# A minibinder against a bacterial cytochrome c

The target was a bacterial cytochrome c: MRAGLSVCILNREDPRMSLAMALSLGLLFSSQSGFAADPAAGRSTYVAKCQACHGVAGKGDGPAARALPKAPRSFATAEYWAGLTDEKLTATIASGKPGSAMRGFPMEPEQMADLISYLRDFEPKTP

The starting design was an 88-residue minibinder: QRVVFSEENIKEDLEKFLEKLFPNAKMLDSGKTTFEYKGREITVYTVAFEKDGRHEGLVVVQVGDEVFYVPEDEVDEFMEKFEKYLEQ

The two are predicted to dock like this:
């Protein structure tokens, strides 16, 4: 038997509890909107969720990529980054690519922004 | 190297393994990816850690009871030798 009922008793019928929760939620959103992206935190997410397939240098050569019929796309090319917005990156990471081995990794907006900031470090710089 | 990772205690086992390799390292996050290659089940653990104010990563490859530490810059060389090892 499971006692997974605790969440259902958050007292939705209590206006004071609803107001307090709304205020707390608003503060969380404000804090997240004010944070600058942190690529060091993004690296930790990359290591945990992406590196096994995409590789240490983002070349699509991770140890797990060997089991894939087609290697993952390399982030280390200018072609990959041409015209690529943070919105498109977010959608690809959160939802994955249908019909491929790239599954979705939904995550909190701050964690996603940190990850994207780290991924952009793979973009080749102009000589 | 003979380190056994249990599924129930995977985070603790990875932390203990990390401490043996890099004293004072602090684990930040970790991932587990399991796949089949050449008829063998292979598990890859990727560990993000902090040491001396720097964020670093460790790759650990497991097949059966055997565990291999892999420096991030040697993954390709390791995998080539590992593939030959799997054929034996």
């Amino acid at each position: 038997m499971r006692a997974g009922l605790s969440v259902c008793i958050l007292n939705r019928e209590d206006p004071r509890m609803s107001l307090a929760m709304a205020l707390s939620l608003g503060l969380l959103f404000s804090s997240q909107s004010g944070f600058a992206a942190d690529p060091a935190a993004g690296r930790s997410t990359y290591v945990a969720k992406c590196q096994a397939c995409h590789g240490v240098a983002g070349k699509g050569d991770g140890p797990a990529a060997r089991a894939l019929p087609k290697a993952p796309r390399s982030f280390a090319t200018a072609e990959y980054w041409a015209g690529l917005t943070d919105e498109k990156l977010t959608a690809t990471i959160a939802s994955g690519k249908p019909g491929s081995a790239m599954r979705g990794f939904p995550m909190e907006p701050e964690q996603m922004a940190d990850l994207i900031s780290y991924l952009r470090d793979f973009e080749p710089k102009t000589p | 190297q003979r380190v056994v990772f249990s599924e129930e205690n995977i985070k603790e086992d990875l932390e203990k393994f990390l401490e043996k390799l890099f004293p004072n390292a602090k684990m930040l996050d970790s991932g587990k990816t399991t796949f089949e290659y050449k008829g063998r089940e292979i598990t890859v653990y990727t560990v993000a850690f902090e040491k001396d104010g720097r964020h670093e990563g460790l790759v650990v490859v497991q097949v059966g009871d055997e565990v291999f530490y892999v420096p991030e810059d040697e993954v390709d060389e390791f995998m080539e030798k590992f593939e030959k090892y799997l054929e034996q």

The site comprised two helical stretches of the target, Arg43 to Ala52 and Pro63 to Ala67, with Val56 and Asp61 in the loop between them. The binder faced it with three strands and its second helix. All structures were computed, as was every verdict on binding, and nothing was measured. Each trial altered the best design so far, which I call the baseline.

## The Arg43 and Val47 side of the site

The first trial was H55F, in the binder's third strand, and by the model's reckoning it gave a weaker binder than the baseline. His55 had packed against target Ala40 and hydrogen-bonded to its backbone. Phenylalanine kept the packing but had no polar atom for the bond, which may have been the cost in this setting.

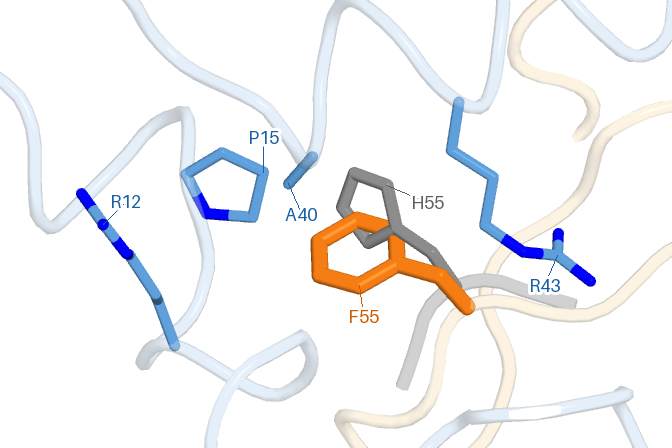
H55F near target Ala40 and Arg43, with the old binder laid onto the new pose, the old side chain gray, the new one orange and target residues blue. These views use one predicted model apiece and draw its polar contacts as dashes; the discussion ignores those that don't recur across predictions.

E72L, in the second helix, was predicted to hurt binding. Glu72 had formed a salt bridge with target Arg43 and rested against Val56, whereas leucine only grazed the target's Gln51 and Val56. Binder Thr46 also shifted from target Val47 to Ala48. I inferred that a purely hydrocarbon side chain was a poor match for this partly polar spot.

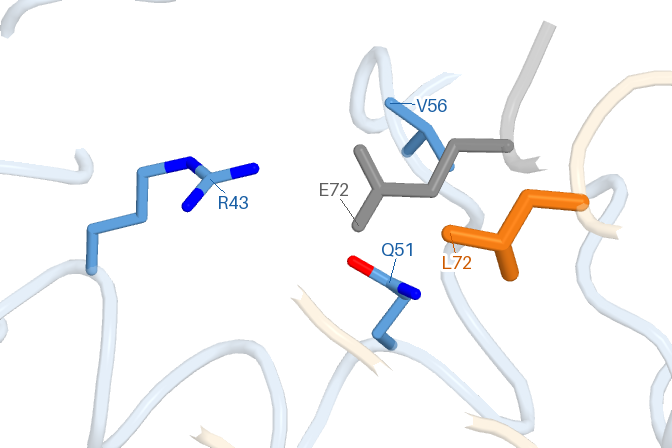
E72L with target Arg43, Gln51 and Val56.

Judged against the baseline, A48F with E72A greatly diminished predicted binding. No reliable pose emerged. The binder's Ala48, in the second strand, had sat against target Ser44 and Val47, where a phenyl ring may not have fitted. But Glu72 lost its carboxylate at the same time, so I could not apportion the damage.

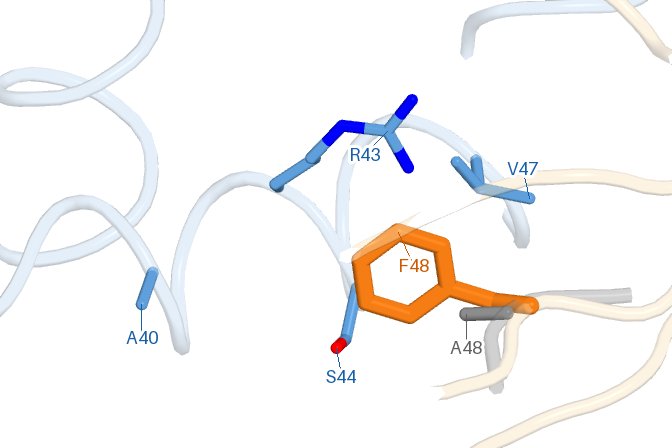
A48F, with the variant laid onto the earlier design's pose, beside target Arg43, Ser44 and Val47.

## The strands over Ala48, Pro63 and Ala67

Swapping in D29E and F35N, both in the first strand, left the binder weaker in the model. Glu29 still touched target Ala48 and added a salt bridge to Lys49. Phe35 had covered the target's Pro63, Ala64 and Ala67, while asparagine packed only on Ala67 and hydrogen-bonded to the Ala64 backbone. The new polar bonds perhaps failed to repay the lost nonpolar cover, though neither substitution was tried alone.

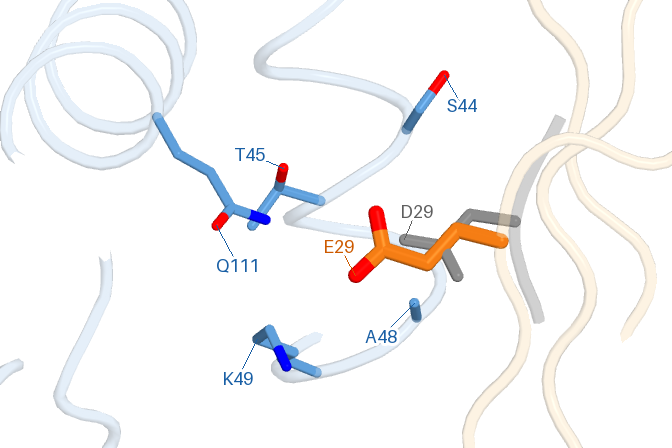
D29E with target Ser44, Ala48 and Lys49.

For E36Y, my one-word summary of the prediction would be neutral. Glutamate and tyrosine alike barely reached target Ala67 from this first-strand position, so the ring probably had little to act on. Glu36 stayed.

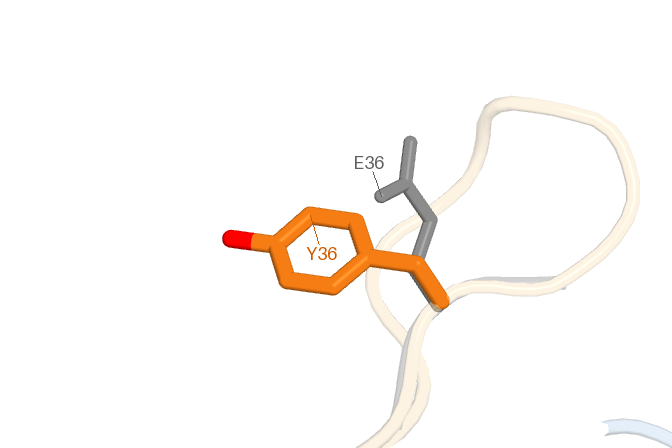
E36Y, with no target residue close enough to be drawn.

With V44Q and G57A together, the computed affinity appeared far lower than the baseline's. Binder Val44, in the second strand, had packed on target Pro63, and Gly57, in the third, had only brushed Arg43. The variant could not be placed with confidence, leaving no contacts to show whether the polar glutamine or the added methyl group was responsible.

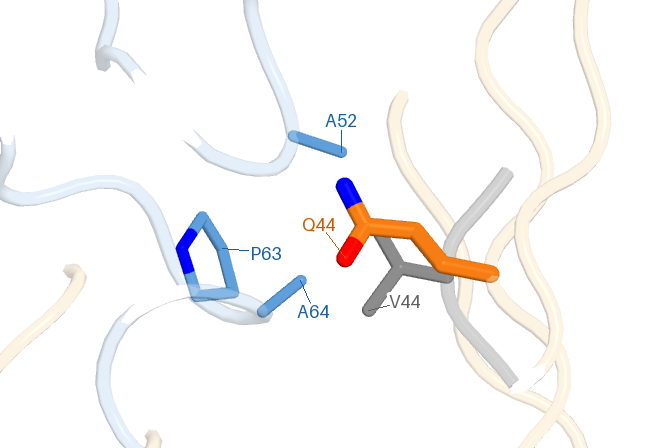
V44Q with target Ala52, Pro63 and Ala64.

## The flanks at Arg43 and Asp61

By the model's reckoning, H55F combined with D76N made a stronger binder, and this became the baseline. Asp76, in the second helix, had formed a salt bridge with target Arg66 but also lay close to the like charge of target Asp61. Asparagine gave up the bridge and hydrogen-bonded to Asp61 instead. Phe55 now lay on target Arg43 and Val47, away from the Ala40 contact of His55.

Because H55F alone had been unfavorable in the model, D76N made the difference in that background, plausibly by replacing repulsion with a hydrogen bond. Whether asparagine needed the phenylalanine was untested.

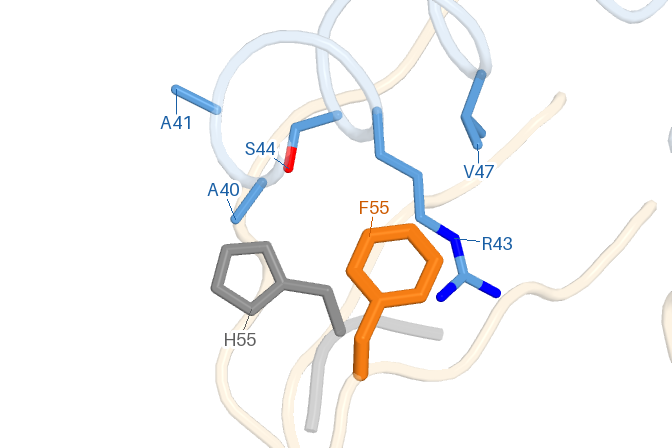
H55F with target Ala40, Arg43, Ser44 and Val47.

The pair S30D and V59Q was computed to hurt binding. Binder position 30, in the first strand, hardly touched target Ala48 before or after. In the third strand, Val59 had grazed target Gln51, whereas Gln59 packed on Pro63. The pose shifted, separating binder Asn76 from target Asp61 and binder Asp29 from target Ser44. Those losses may have outweighed the new packing.

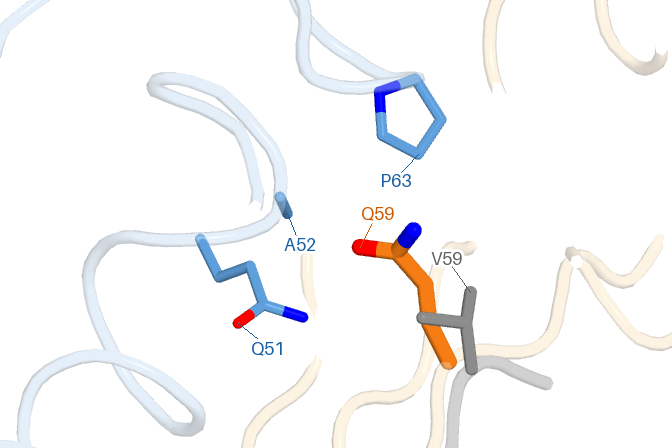
V59Q with target Gln51, Ala52 and Pro63.

Judged against the baseline, V44E sharply reduced predicted binding. Valine had packed on target Pro63, and the glutamate variant had no trustworthy pose. In this design the valine may have supplied nonpolar contact that a charged side chain could not replace.

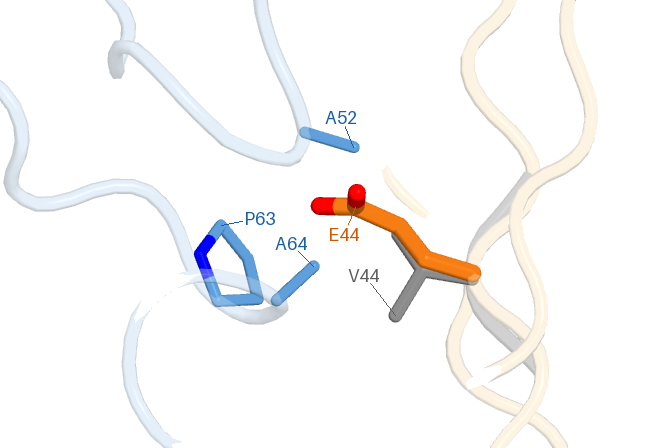
V44E, with the variant laid onto the earlier design's pose, beside target Ala52, Pro63 and Ala64.

With E36Q and E72D swapped in, the binder ended up far weaker in the model. Position 36 still barely met target Ala67. In this baseline Glu72 hydrogen-bonded to target Gln51 and packed on Val56; aspartate kept the packing but traded the bond for a salt bridge to Arg43. The pose moved, and binder Asp29 left target Ser44. The shorter acid may have pulled the binder out of position, but it was not isolated, and the contacts hardly explained so large a drop.

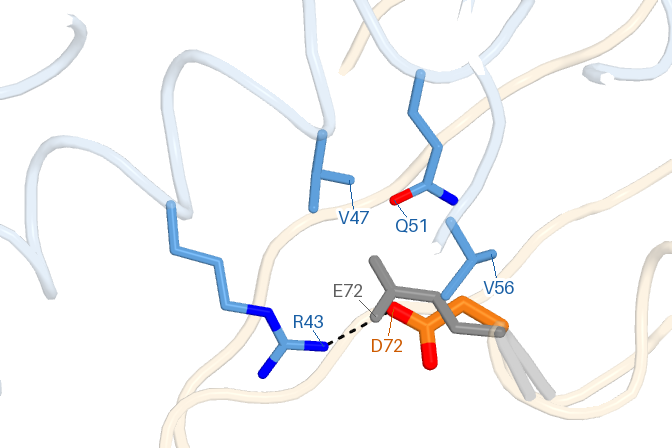
E72D, with the old binder laid onto the new pose, beside target Arg43, Gln51 and Val56.

## The surface around Pro63 and Arg66

The prediction for F55T with M79Q was, in short, much worse. No dependable pose was found. Phe55 had covered target Arg43 and Val47, and Met79, in the second helix, had lain across target Pro63 and Arg66. Both sides of the interface received a more polar side chain at once, and either could have mattered.

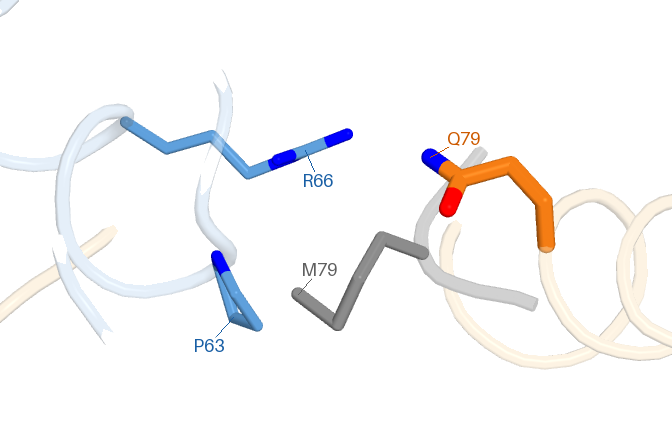
M79Q, with the variant laid onto the earlier design's pose, beside target Pro63 and Arg66.

The variant carrying F35Q and E36K seemed to have a far lower computed affinity than the baseline. Gln35 hydrogen-bonded to the backbone of target Ala64 and packed on Ala64 and Ala67, but lost the phenylalanine's contact with Pro63. Lys36 remained peripheral, and binder Thr33 came off target Ala52. As with Asn35, an amide accompanied a predicted loss, though the charge reversal next door could also have contributed.

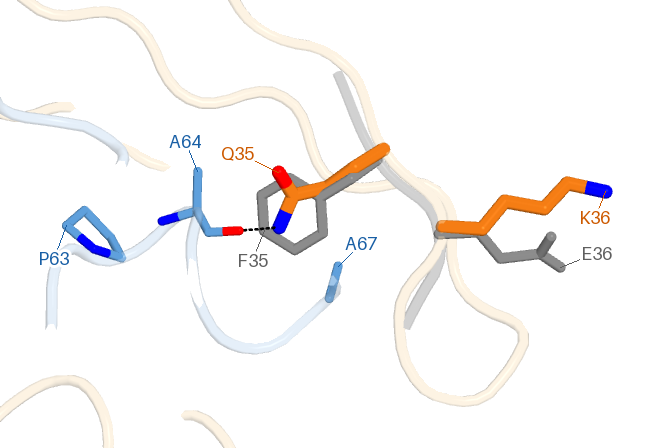
F35Q and E36K, with the old binder laid onto the new pose, beside target Pro63, Ala64 and Ala67.

The model reckoned V61F, in the third strand, a stronger binder than the baseline, and it was carried forward. Val61 had made no consistent contact with the target, while phenylalanine reached target Pro63. Aromatic rings pack well against proline, and the gain probably came from covering more of that nonpolar surface.

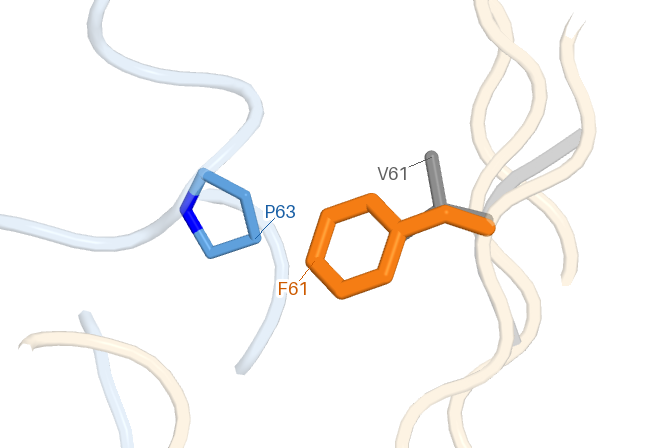
V61F with target Pro63.

L28A together with M79K was predicted to hurt binding badly. The variant had no convincing pose. Leu28, in the first strand, had only skimmed target Ser44, while Met79 had packed on target Pro63 and Arg66. Lysine would have brought a positive charge beside that arginine, although trimming the leucine might also have unsettled the binder's sheet.

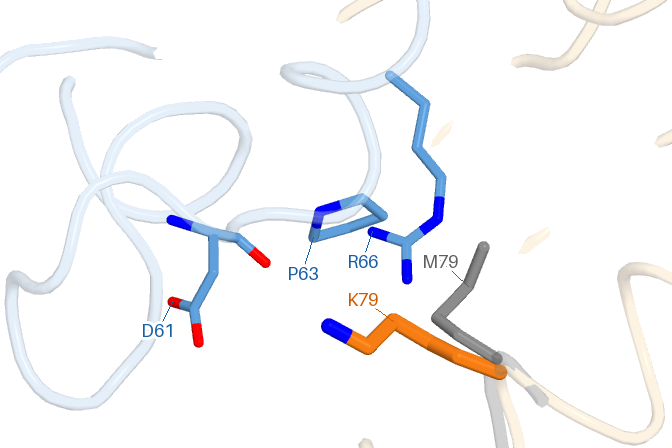
M79K, with the variant laid onto the earlier design's pose, beside target Asp61, Pro63 and Arg66.

## The second helix and second strand

Against the new baseline, E72A diminished predicted binding. Glu72 had been making a salt bridge to target Arg43, a hydrogen bond to Gln51 and contact with Val56. Alanine packed on target Val47 and bonded to Gln51 through the backbone, while binder Thr46 again slid toward target Ala48. Together with the leucine and aspartate variants, this suggested that the position wanted both glutamate's charge and its reach.

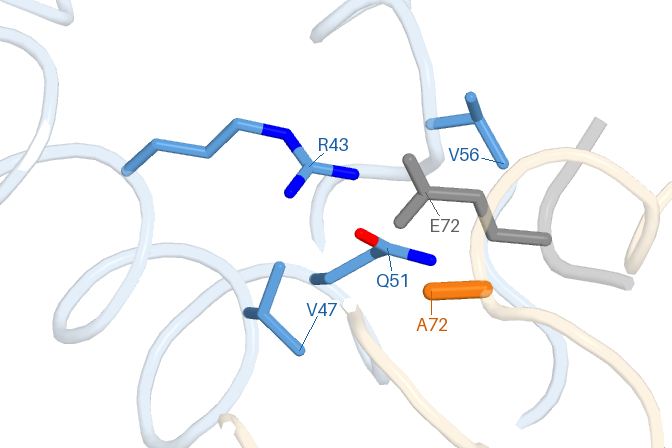
E72A with target Arg43, Val47, Gln51 and Val56.

Swapping in M79Q by itself gave a weaker binder in the model. Glutamine kept methionine's contact with target Pro63 but lost that with Arg66. Binder Val75 also left Pro63, and binder Asn76 lost its bond to target Asp61. Methionine's flexible, nonpolar side chain apparently helped seat this whole stretch of helix.

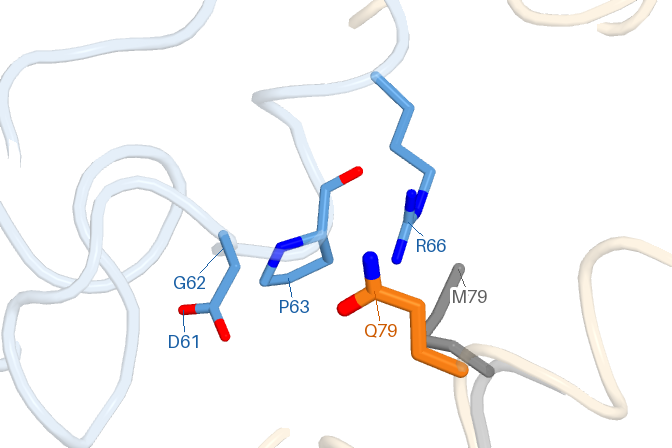
M79Q with target Asp61, Pro63 and Arg66.

When V44E was tried on this baseline, the prediction was, in a word, neutral, and valine was retained. With Phe61 present, Val44 had only brushed target Pro63. Glutamate packed on target Ala52 and Pro63, while binder Thr46 lost target Ala52 and Glu72 lost its bond to target Gln51. The same substitution had been very damaging in the model before V61F, so I inferred that Phe61 had taken over the valine's role at the proline.

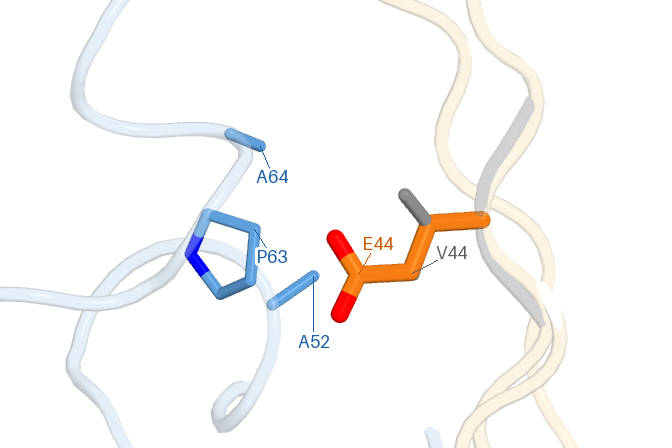
V44E with target Ala52, Pro63 and Ala64.

## What this target wants

The best design carried H55F, V61F and D76N. It was predicted to bind far better than the starting design, with a confidently modelled interface.

Its sequence was: QRVVFSEENIKEDLEKFLEKLFPNAKMLDSGKTTFEYKGREITVYTVAFEKDGRFEGLVVFQVGDEVFYVPEDEVNEFMEKFEKYLEQ

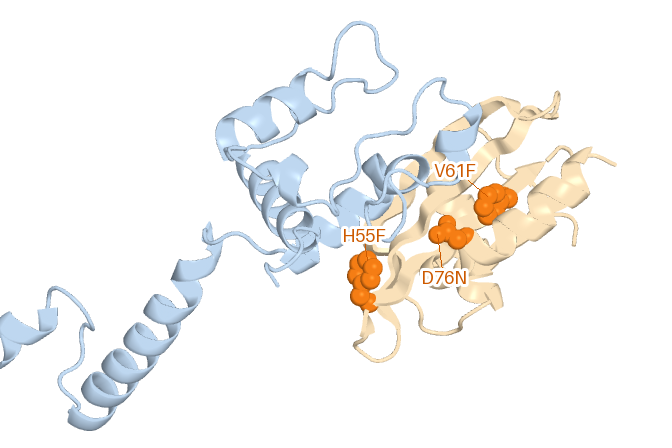
The whole final complex, with the target pale blue, the binder pale orange and the side chains that differ from the start as orange spheres.

The predictions favored nonpolar cover around target Pro63, supplied by binder Phe35, Phe61, Val75 and Met79. The evidence was clearest for the ring at 61 and methionine at 79, since position 35 was only changed alongside another substitution. Binder position 44 tolerated a charge only once Phe61 was present.

Along the target's Arg43 to Ala52 helix, the favored design kept binder Ala48 against Ser44 and Val47, and binder Thr46 bonded to the Val47 backbone. Phe55 lay over target Arg43 and Val47, but was favored only in company with Asn76.

Among the polar positions, the predictions favored a full-length glutamate at binder 72, facing target Arg43 and Gln51, and a neutral amide at 76, facing target Asp61. Binder Glu83 kept its salt bridge to target Arg66 and was never varied. The predictions argued against an acid beside target Asp61, a shortened or nonpolar residue at binder 72, and polar replacements at 35 or 79, even where these brought a new hydrogen bond.